Nanobody mutations against a RelE/ParE family toxin

The target is a type II toxin-antitoxin system RelE/ParE family toxin from Bacillota.

Target sequence: MGYKVESTRLAGQDLDEILNYMVKELGSPSAAVDFVDEVDSCYARLAEMPEMYEPCRDIRLKALGYRRAVIKNYVMIYKVVQSISTVFILRFFYGGRDYEKLL

Starting nanobody, numbered sequentially along the chain: QLQLVESGGGLVQPGGSLRLSCEASGFAVSDLALGWYRQAPGKQRELVAFILDNGTIAYADSVKGRFTISRDNAKNTVYLQMNSLRPEDTAIYYCAAGYLRGGLFPIYWGKGTPVTVSS

Structure prediction before any mutation:
Amino acid sequence: MGYKVESTRLAGQDLDEILNYMVKELGSPSAAVDFVDEVDSCYARLAEMPEMYEPCRDIRLKALGYRRAVIKNYVMIYKVVQSISTVFILRFFYGGRDYEKLL
Amino acid sequence: QLQLVESGGGLVQPGGSLRLSCEASGFAVSDLALGWYRQAPGKQRELVAFILDNGTIAYADSVKGRFTISRDNAKNTVYLQMNSLRPEDTAIYYCAAGYLRGGLFPIYWGKGTPVTVSS
């Protein structure tokens, strides 16, 4: 029995910004399409194995139950809520960013 | 509640054209990020094209120059014009929304419209 995977508004906004950046600034619409394919694949894996990726290393974020998955040059932050069998996709950040201070 | 209904699929010869439609209800298509996906038998589903709410468009390399995504706000419909069709374009085509826009809304999928490209 699989988990539902749901995106927060902030995660959706982050993803839109990343896709716009890839198309408009990098001039690579194909990279944007490939990135969405990778995100879709990641969501499918999380629906089957919600805890397959590691907890965040920051002690505060780990205590909040936050986990991280690397997708290309980006980090996806998510949380598993077992009581409702749901994975919440919280944020996407560029991997070189000090994103732990933004959470 | 967002609902998506695809139509326009069918049987076509190589080199032919089809126009797929994705009619949305519950939300205006101008507020949606929409993707067209396809899944061939025995293969994983793949993204073909997307259009963001601000109008930004991208295509997979396999269809670039042959497929065109467009939006008609008056009909609340997103189209995929498929030209110069090839047998490898044979698949069930789906439209999807929600995963490119935030919030706690689940990802919404249509039921799919089959496209067969065959002599």

All structures and binding effects here are computed predictions, not measurements.

Trial 1. What does Pro106→Ser, in the binder's CDR3 loop, do to the starting design?

Prediction: The variant is less likely to bind, by the model. Pro106 has no steady contact with the target, yet with serine the binder cannot be placed reliably. Lost contacts do not explain this result. The starting design remains the running best.

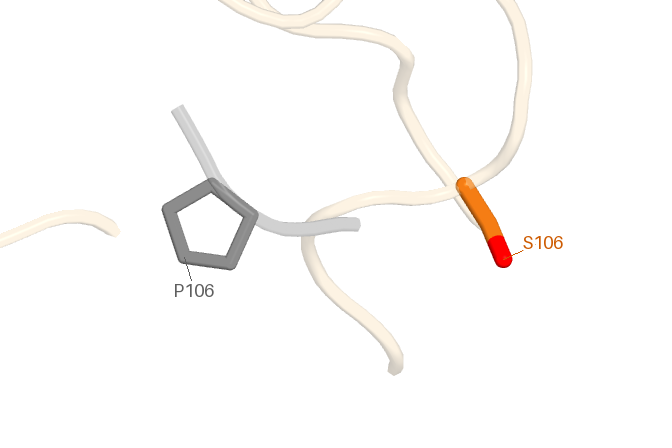
Pro106→Ser is overlaid on the earlier pose, with the old side chain gray and the new one orange; target residues, blue in close-ups, are too distant to appear here. In every panel, a dashed line is a polar contact in that particular model; a bond that most other predictions lack is treated as absent in the text.

Trial 2. How does the binder fare with Arg101→Ser, also in CDR3?

Prediction: This is a predicted loss. Arg101 only grazes target Gly12 and Asp16, but the serine variant has no dependable pose. A long, positive side chain near the acidic Asp16 may matter more than such light contact suggests. Arg101 stays.

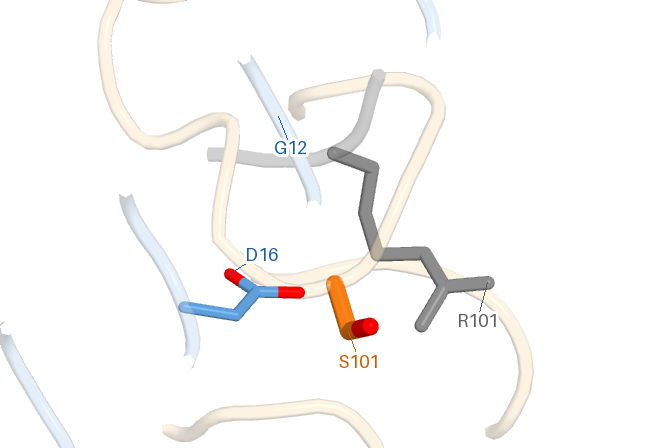
Arg101→Ser is overlaid on the earlier pose beside target Gly12 and Asp16.

Trial 3. What follows from Tyr59→Pro in the binder's CDR2?

Prediction: The design is more likely to bind, by the model. Tyrosine and proline both brush target Pro29, Ser30 and Val33, so the contacts offer no explanation. Proline restricts the backbone, which might suit the local shape. The Pro59 variant becomes the running best.

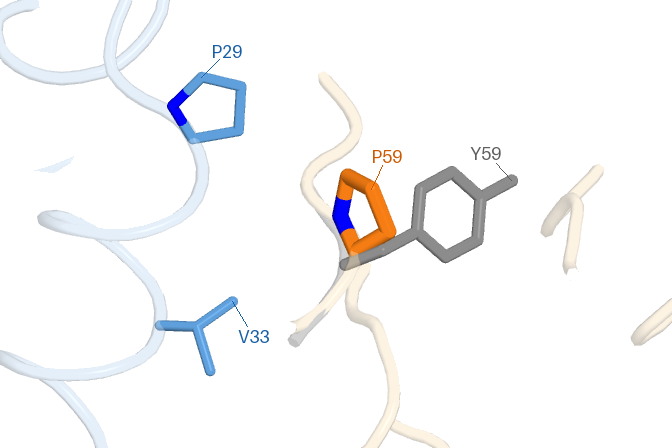
Tyr59→Pro is shown with target Pro29 and Val33.

Trial 4. With Pro59 in the binder, what does Pro106→Ser do?

Prediction: The predicted effect is about neutral. Neither residue at 106 holds a contact with the target. The same mutation is a loss in trial 1, so its effect seems to depend on the rest of the binder. It is not kept here.

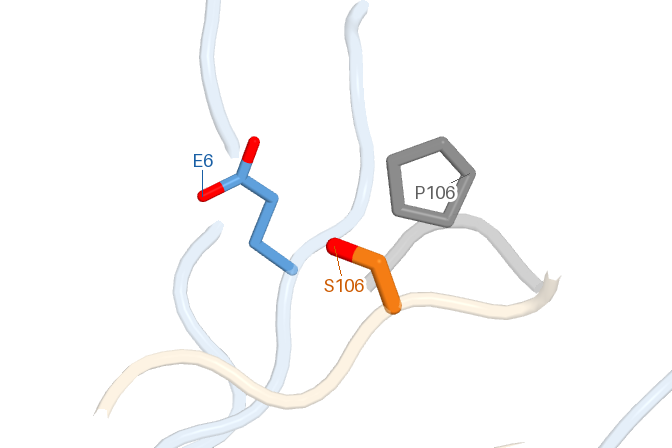
Pro106→Ser appears near target Glu6, with the old binder overlaid on the new pose.

Trial 5. What happens when Phe105→Trp enlarges an aromatic ring in CDR3?

Prediction: Modeled binding hardly changes. Phe105 rests against target Tyr43, whereas tryptophan lightly touches target Val36 and Asp40. Trading one contact for marginal ones elsewhere apparently brings no advantage, and the running best keeps Phe105.

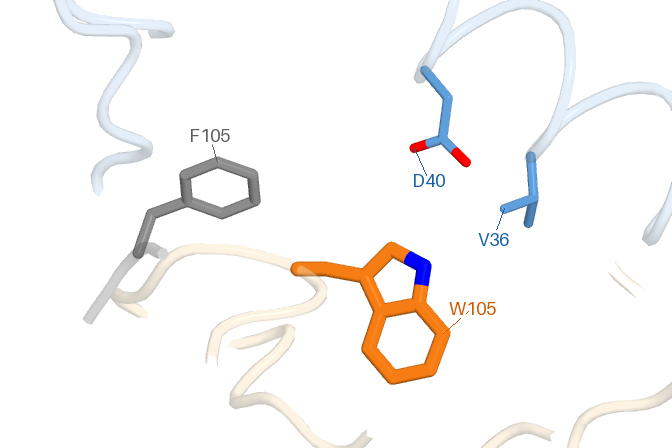
Phe105→Trp is shown with target Val36 and Asp40, with the old binder overlaid on the new pose.

Trial 6. What is the effect of adding a hydroxyl in CDR2 through Phe50→Tyr?

Prediction: A large predicted loss follows. Phe50 sits against a hydrophobic patch formed by target Leu19, Ala32, Val33 and Val36. With tyrosine, the binder's placement becomes uncertain. Burying a hydroxyl without a hydrogen-bond partner is costly, and this nonpolar patch may also lack room for it. Phe50 stays.

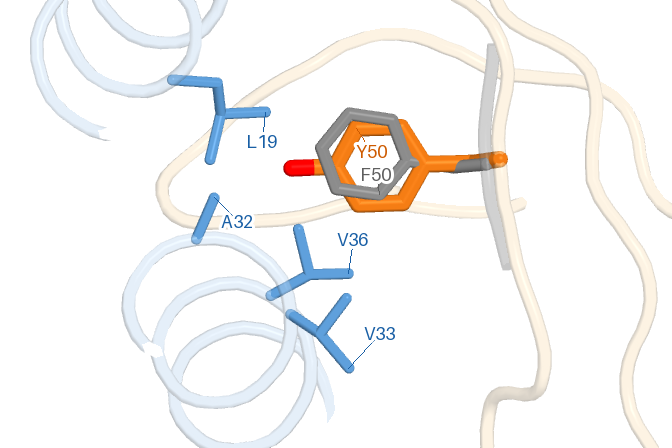
Phe50→Tyr is overlaid on the earlier pose among target Leu19, Ala32, Val33 and Val36.

Trial 7. How does Arg101→Thr in CDR3 compare with the running best?

Prediction: It is far less likely to bind, by the model. Arginine's light contacts with target Gly12 and Asp16 give way to an unreliable pose. Both serine and threonine are short and uncharged, which supports the inference that this position needs reach, positive charge or both. Arginine is retained.

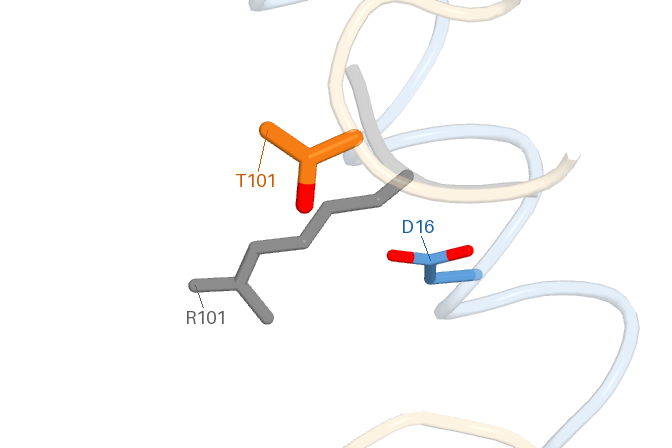
Arg101→Thr is shown beside target Asp16.

Trial 8. What comes of Leu100→Phe in CDR3?

Prediction: The result is a predicted loss. Leu100 skims target Gly12, Leu15, Asp16 and Leu19, while phenylalanine presses more firmly against target Leu15, Leu19 and Val36. Closer packing does not account for a loss, though the rigid ring might strain the loop. The running best keeps leucine.

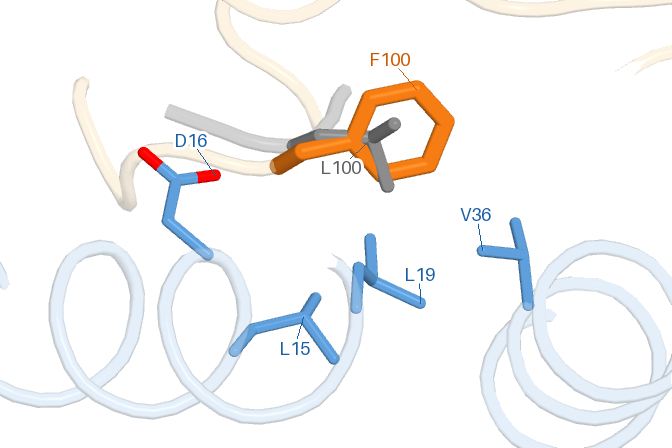
Leu100→Phe is shown with target Leu15, Asp16, Leu19 and Val36.

Trial 9. What does Pro59→Tyr + Gly98→Arg + Pro106→Ser do across CDR2 and CDR3?

Prediction: Together they give a predicted gain. The restored Tyr59 brushes target Pro29, Ser30 and Val33 just as proline does. Gly98 and Pro106 have no steady partners, but Arg98 forms a salt bridge with target Asp16, and Ser106 just reaches target Glu6. Elsewhere, binder Leu100 gains packing against target Arg9, and binder Leu104 against target Thr8 and Phe88, while binder Phe50 loses its packing with target Val36.

This design differs from the losing variant of trial 1 only by Arg98, which points to the arginine as the useful change, probably through its charge pairing. The combination becomes the running best.

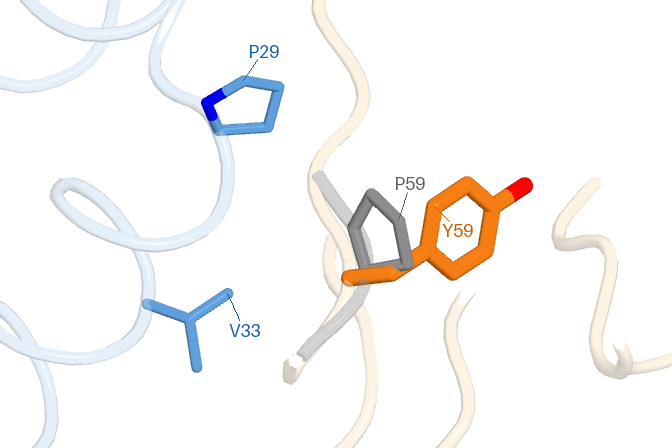
Pro59→Tyr, one of the three mutations, is shown with target Pro29 and Val33.

Trial 10. How does the binder respond to Phe50→Tyr + Asn54→Gly in CDR2 + Leu104→Ile in CDR3?

Prediction: By the model, it is much less likely to bind. In the running best, Phe50 meets target Leu19, Ala32 and Val33, Asn54 hydrogen-bonds to target Asn20, and Leu104 lies against target Thr8 and Phe88. The variant cannot be positioned with confidence. Given trial 6, Tyr50 could be enough to cause this, but the effects of the other two mutations cannot be separated out. None is kept.

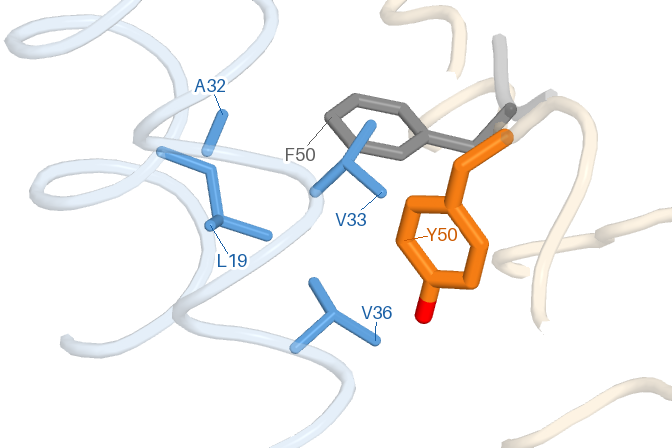
Phe50→Tyr, from this combination, is shown with target Leu19, Ala32, Val33 and Val36.

Trial 11. What if Phe50→Leu puts an aliphatic side chain at this CDR2 position?

Prediction: The mutation brings a predicted loss. Phenylalanine's packing against target Leu19, Ala32 and Val33 dwindles to faint contact with Leu19 and Val36. Binder Arg98 switches its salt bridge from target Asp16 to Asp40, and binder Leu100 and Phe105 lose their packing against target Arg9 and Gly12, respectively. Leucine is hydrophobic but seems too small to seat the binder in the same way. Phe50 remains.

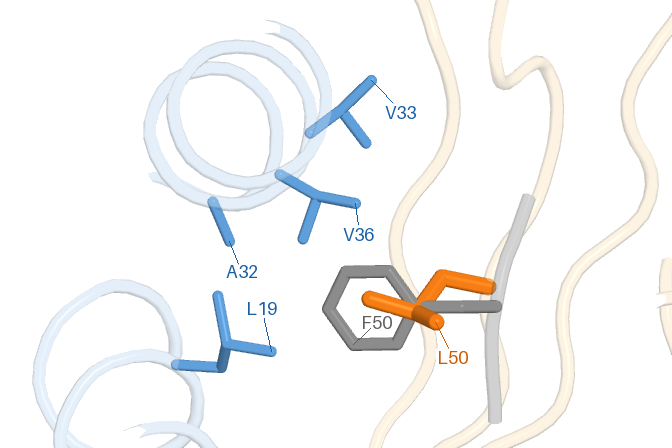
Phe50→Leu is shown among target Leu19, Ala32, Val33 and Val36.

Trial 12. What does Leu52→Ser do in CDR2?

Prediction: The predicted loss is large. Leu52 leans on target Leu19, and the serine variant yields no trustworthy pose. A small polar side chain probably leaves that hydrophobic surface poorly covered. The mutation is dropped.

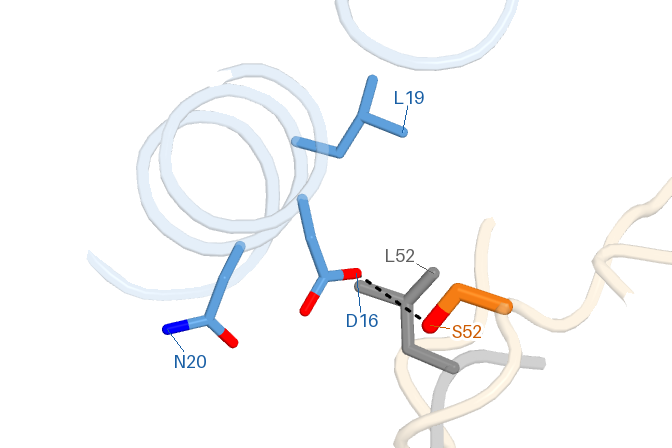
Leu52→Ser is shown with target Asp16, Leu19 and Asn20.

Trial 13. How does Leu32→Ala in CDR1 affect the design?

Prediction: It makes the design more likely to bind, by the model. Neither residue has a steady target contact. Elsewhere, binder framework residue Asp61 gains a hydrogen bond to target Ser30, and binder Leu104 gains packing against target Glu6. The benefit appears indirect, perhaps because a smaller side chain lets neighboring loops settle differently. Ala32 joins the running best.

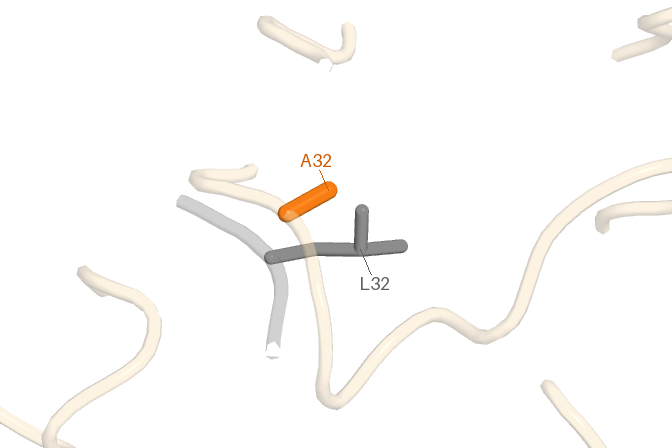
Leu32→Ala is shown with no target residue close enough to draw.

Trial 14. What is the outcome of Ile57→Phe in CDR2 + Gly103→Thr + Ser106→His in CDR3?

Prediction: The variant is about as likely to bind, by the model. Either residue at 57 only grazes target Val23 and Pro29. Gly103 lightly touches target Ser7, Thr8 and Arg9, whereas Thr103 makes a backbone-to-backbone hydrogen bond with Arg9. Ser106, which hydrogen-bonds to target Glu6 in the running best, gives way to a histidine that scarcely reaches it. These changes may offset each other, and none is carried forward.

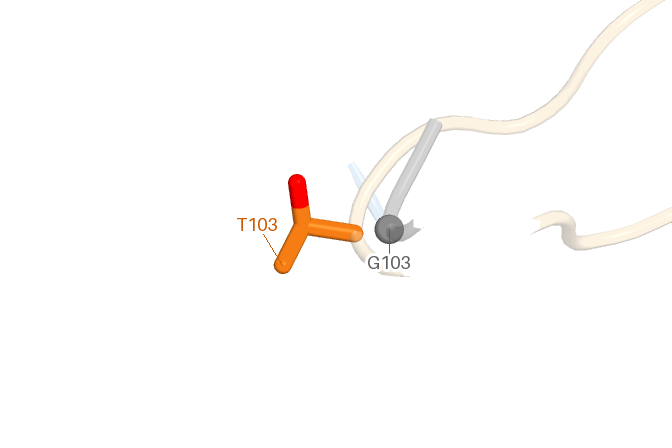
Gly103→Thr, from this combination, is shown with no target residue near enough to draw.

Trial 15. What happens with Leu52→Phe in CDR2?

Prediction: This is a large predicted loss. Leucine packs against target Leu19, while phenylalanine leaves the binder without a reliable placement. Taken with the serine result, this suggests that position 52 needs both hydrophobic character and a particular size or shape. Leu52 stays.

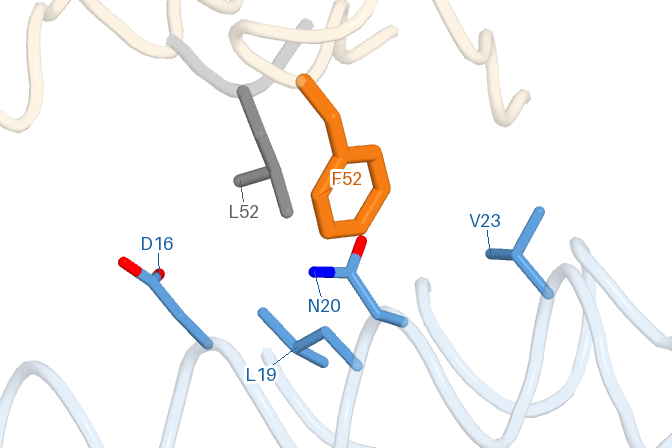
Leu52→Phe is shown with target Asp16, Leu19, Asn20 and Val23.

Trial 16. How does Asp53→Thr + Asn54→Asp in CDR2 + Ile107→Thr in CDR3 fare?

Prediction: Predicted binding is essentially unchanged. Thr53 removes a negative charge near target Asp16 but makes no steady contact. Position 54 trades a hydrogen bond to target Asn20 for a salt bridge with target Lys24, and neither residue at 107 engages the target. The charges look better matched, but binder Asp61 loses its hydrogen bond to target Ser30, which may cancel any benefit. The running best stands.

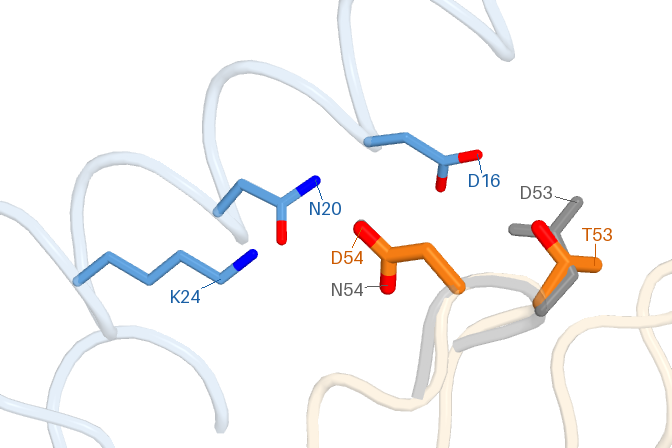
Asn54→Asp + Asp53→Thr are shown with target Asp16, Asn20 and Lys24.

Trial 17. What does Phe105→Gln do in CDR3?

Prediction: There is little predicted change. Phe105 now makes a backbone-to-backbone hydrogen bond with target Ser7 and rests against target Arg9 and Gly12. Glutamine keeps the bond but loses the packing, and binder Leu104 loses its packing against target Thr8. The backbone may therefore matter more here than the ring. The mutation is not adopted.

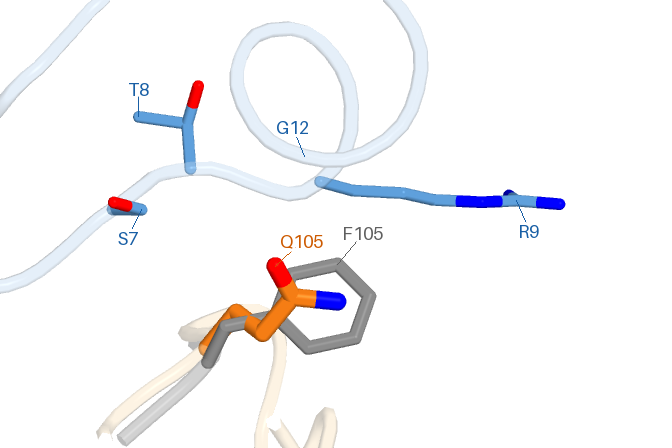
Phe105→Gln is shown with target Ser7, Thr8, Arg9 and Gly12.

Trial 18. What follows when Thr56→Ser removes a methyl group in CDR2?

Prediction: The design becomes less likely to bind, by the model. Thr56 hydrogen-bonds to target Asn20 and Lys24 and nestles against target Val23 and Lys24. Serine keeps only the bond to Asn20. The methyl probably supplies the packing and helps orient the hydroxyl. Threonine is retained.

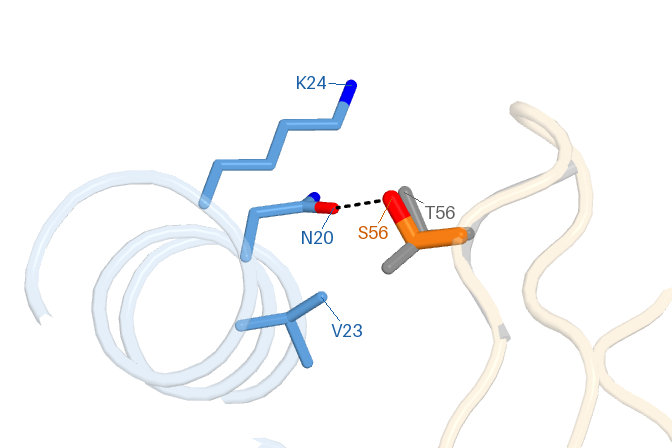
Thr56→Ser is shown with target Asn20, Val23 and Lys24.

Trial 19. How does Gly103→His in CDR3 compare with the running best?

Prediction: The two are about level in the model. Glycine's light contacts with target Ser7, Thr8 and Arg9 become a backbone-to-backbone hydrogen bond with Arg9. As with threonine in trial 14, the added bond comes with no clear overall advantage, for reasons the contacts do not reveal. Gly103 stays.

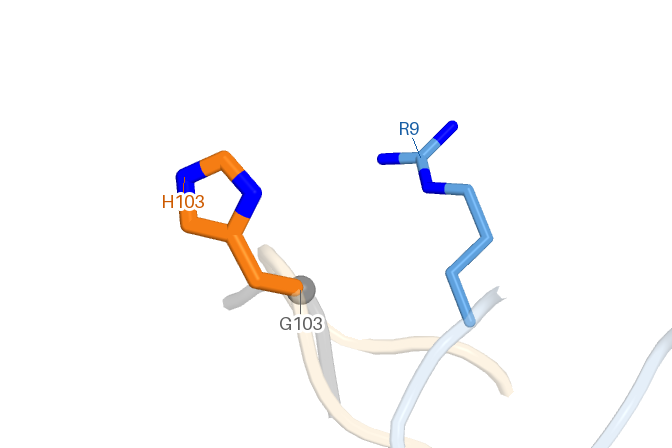
Gly103→His is shown beside target Arg9.

The overall best is the design from trial 13, which carries Leu32→Ala + Gly98→Arg + Pro106→Ser. It has a confidently modeled interface and shows a large predicted gain over the start.

Final sequence: QLQLVESGGGLVQPGGSLRLSCEASGFAVSDAALGWYRQAPGKQRELVAFILDNGTIAYADSVKGRFTISRDNAKNTVYLQMNSLRPEDTAIYYCAARYLRGGLFSIYWGKGTPVTVSS

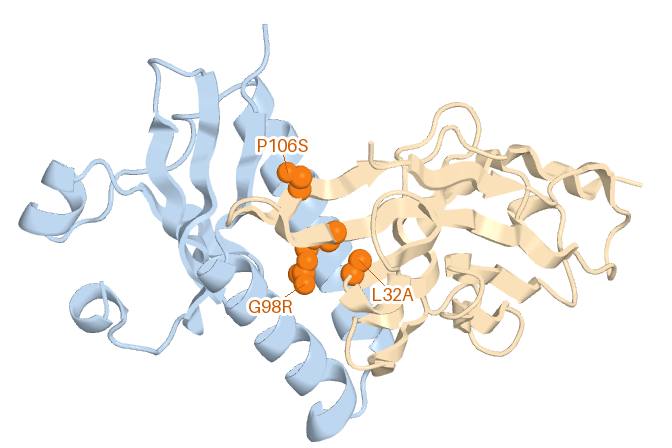
The whole final complex shows the target in pale blue and the binder in pale orange, with side chains that differ from the start as orange spheres.

Against this target, the predictions favor closely fitted hydrophobic side chains on the helical face: binder Phe50 against target Leu19, Ala32 and Val33, and binder Leu52 against Leu19. In the final model, binder Leu47 extends this patch over target Val33 and Val36, and binder Ala58 meets target Pro29. Around it, the predictions favor binder Arg98 paired with target Asp16, arginine at 101, and Thr56 for both hydrogen bonding and packing. Binder Tyr37 and Asp61 add hydrogen bonds to target Asp40 and Ser30, respectively, though neither is varied here.

Along the target's strands, the model places binder Leu104 against Glu6, Thr8 and Phe88, with hydrogen bonds from the backbone of binder residue 105 to target Ser7 and from binder Ser106 to target Glu6. Binder positions 103 and 105 tolerate the replacements tried, and alanine is favored over leucine at 32 despite having no steady target contact. The predictions argue against a hydroxyl or a smaller side chain at binder position 50, a small polar or aromatic residue at 52, losing the methyl at 56, phenylalanine at 100, and short neutral residues at 101.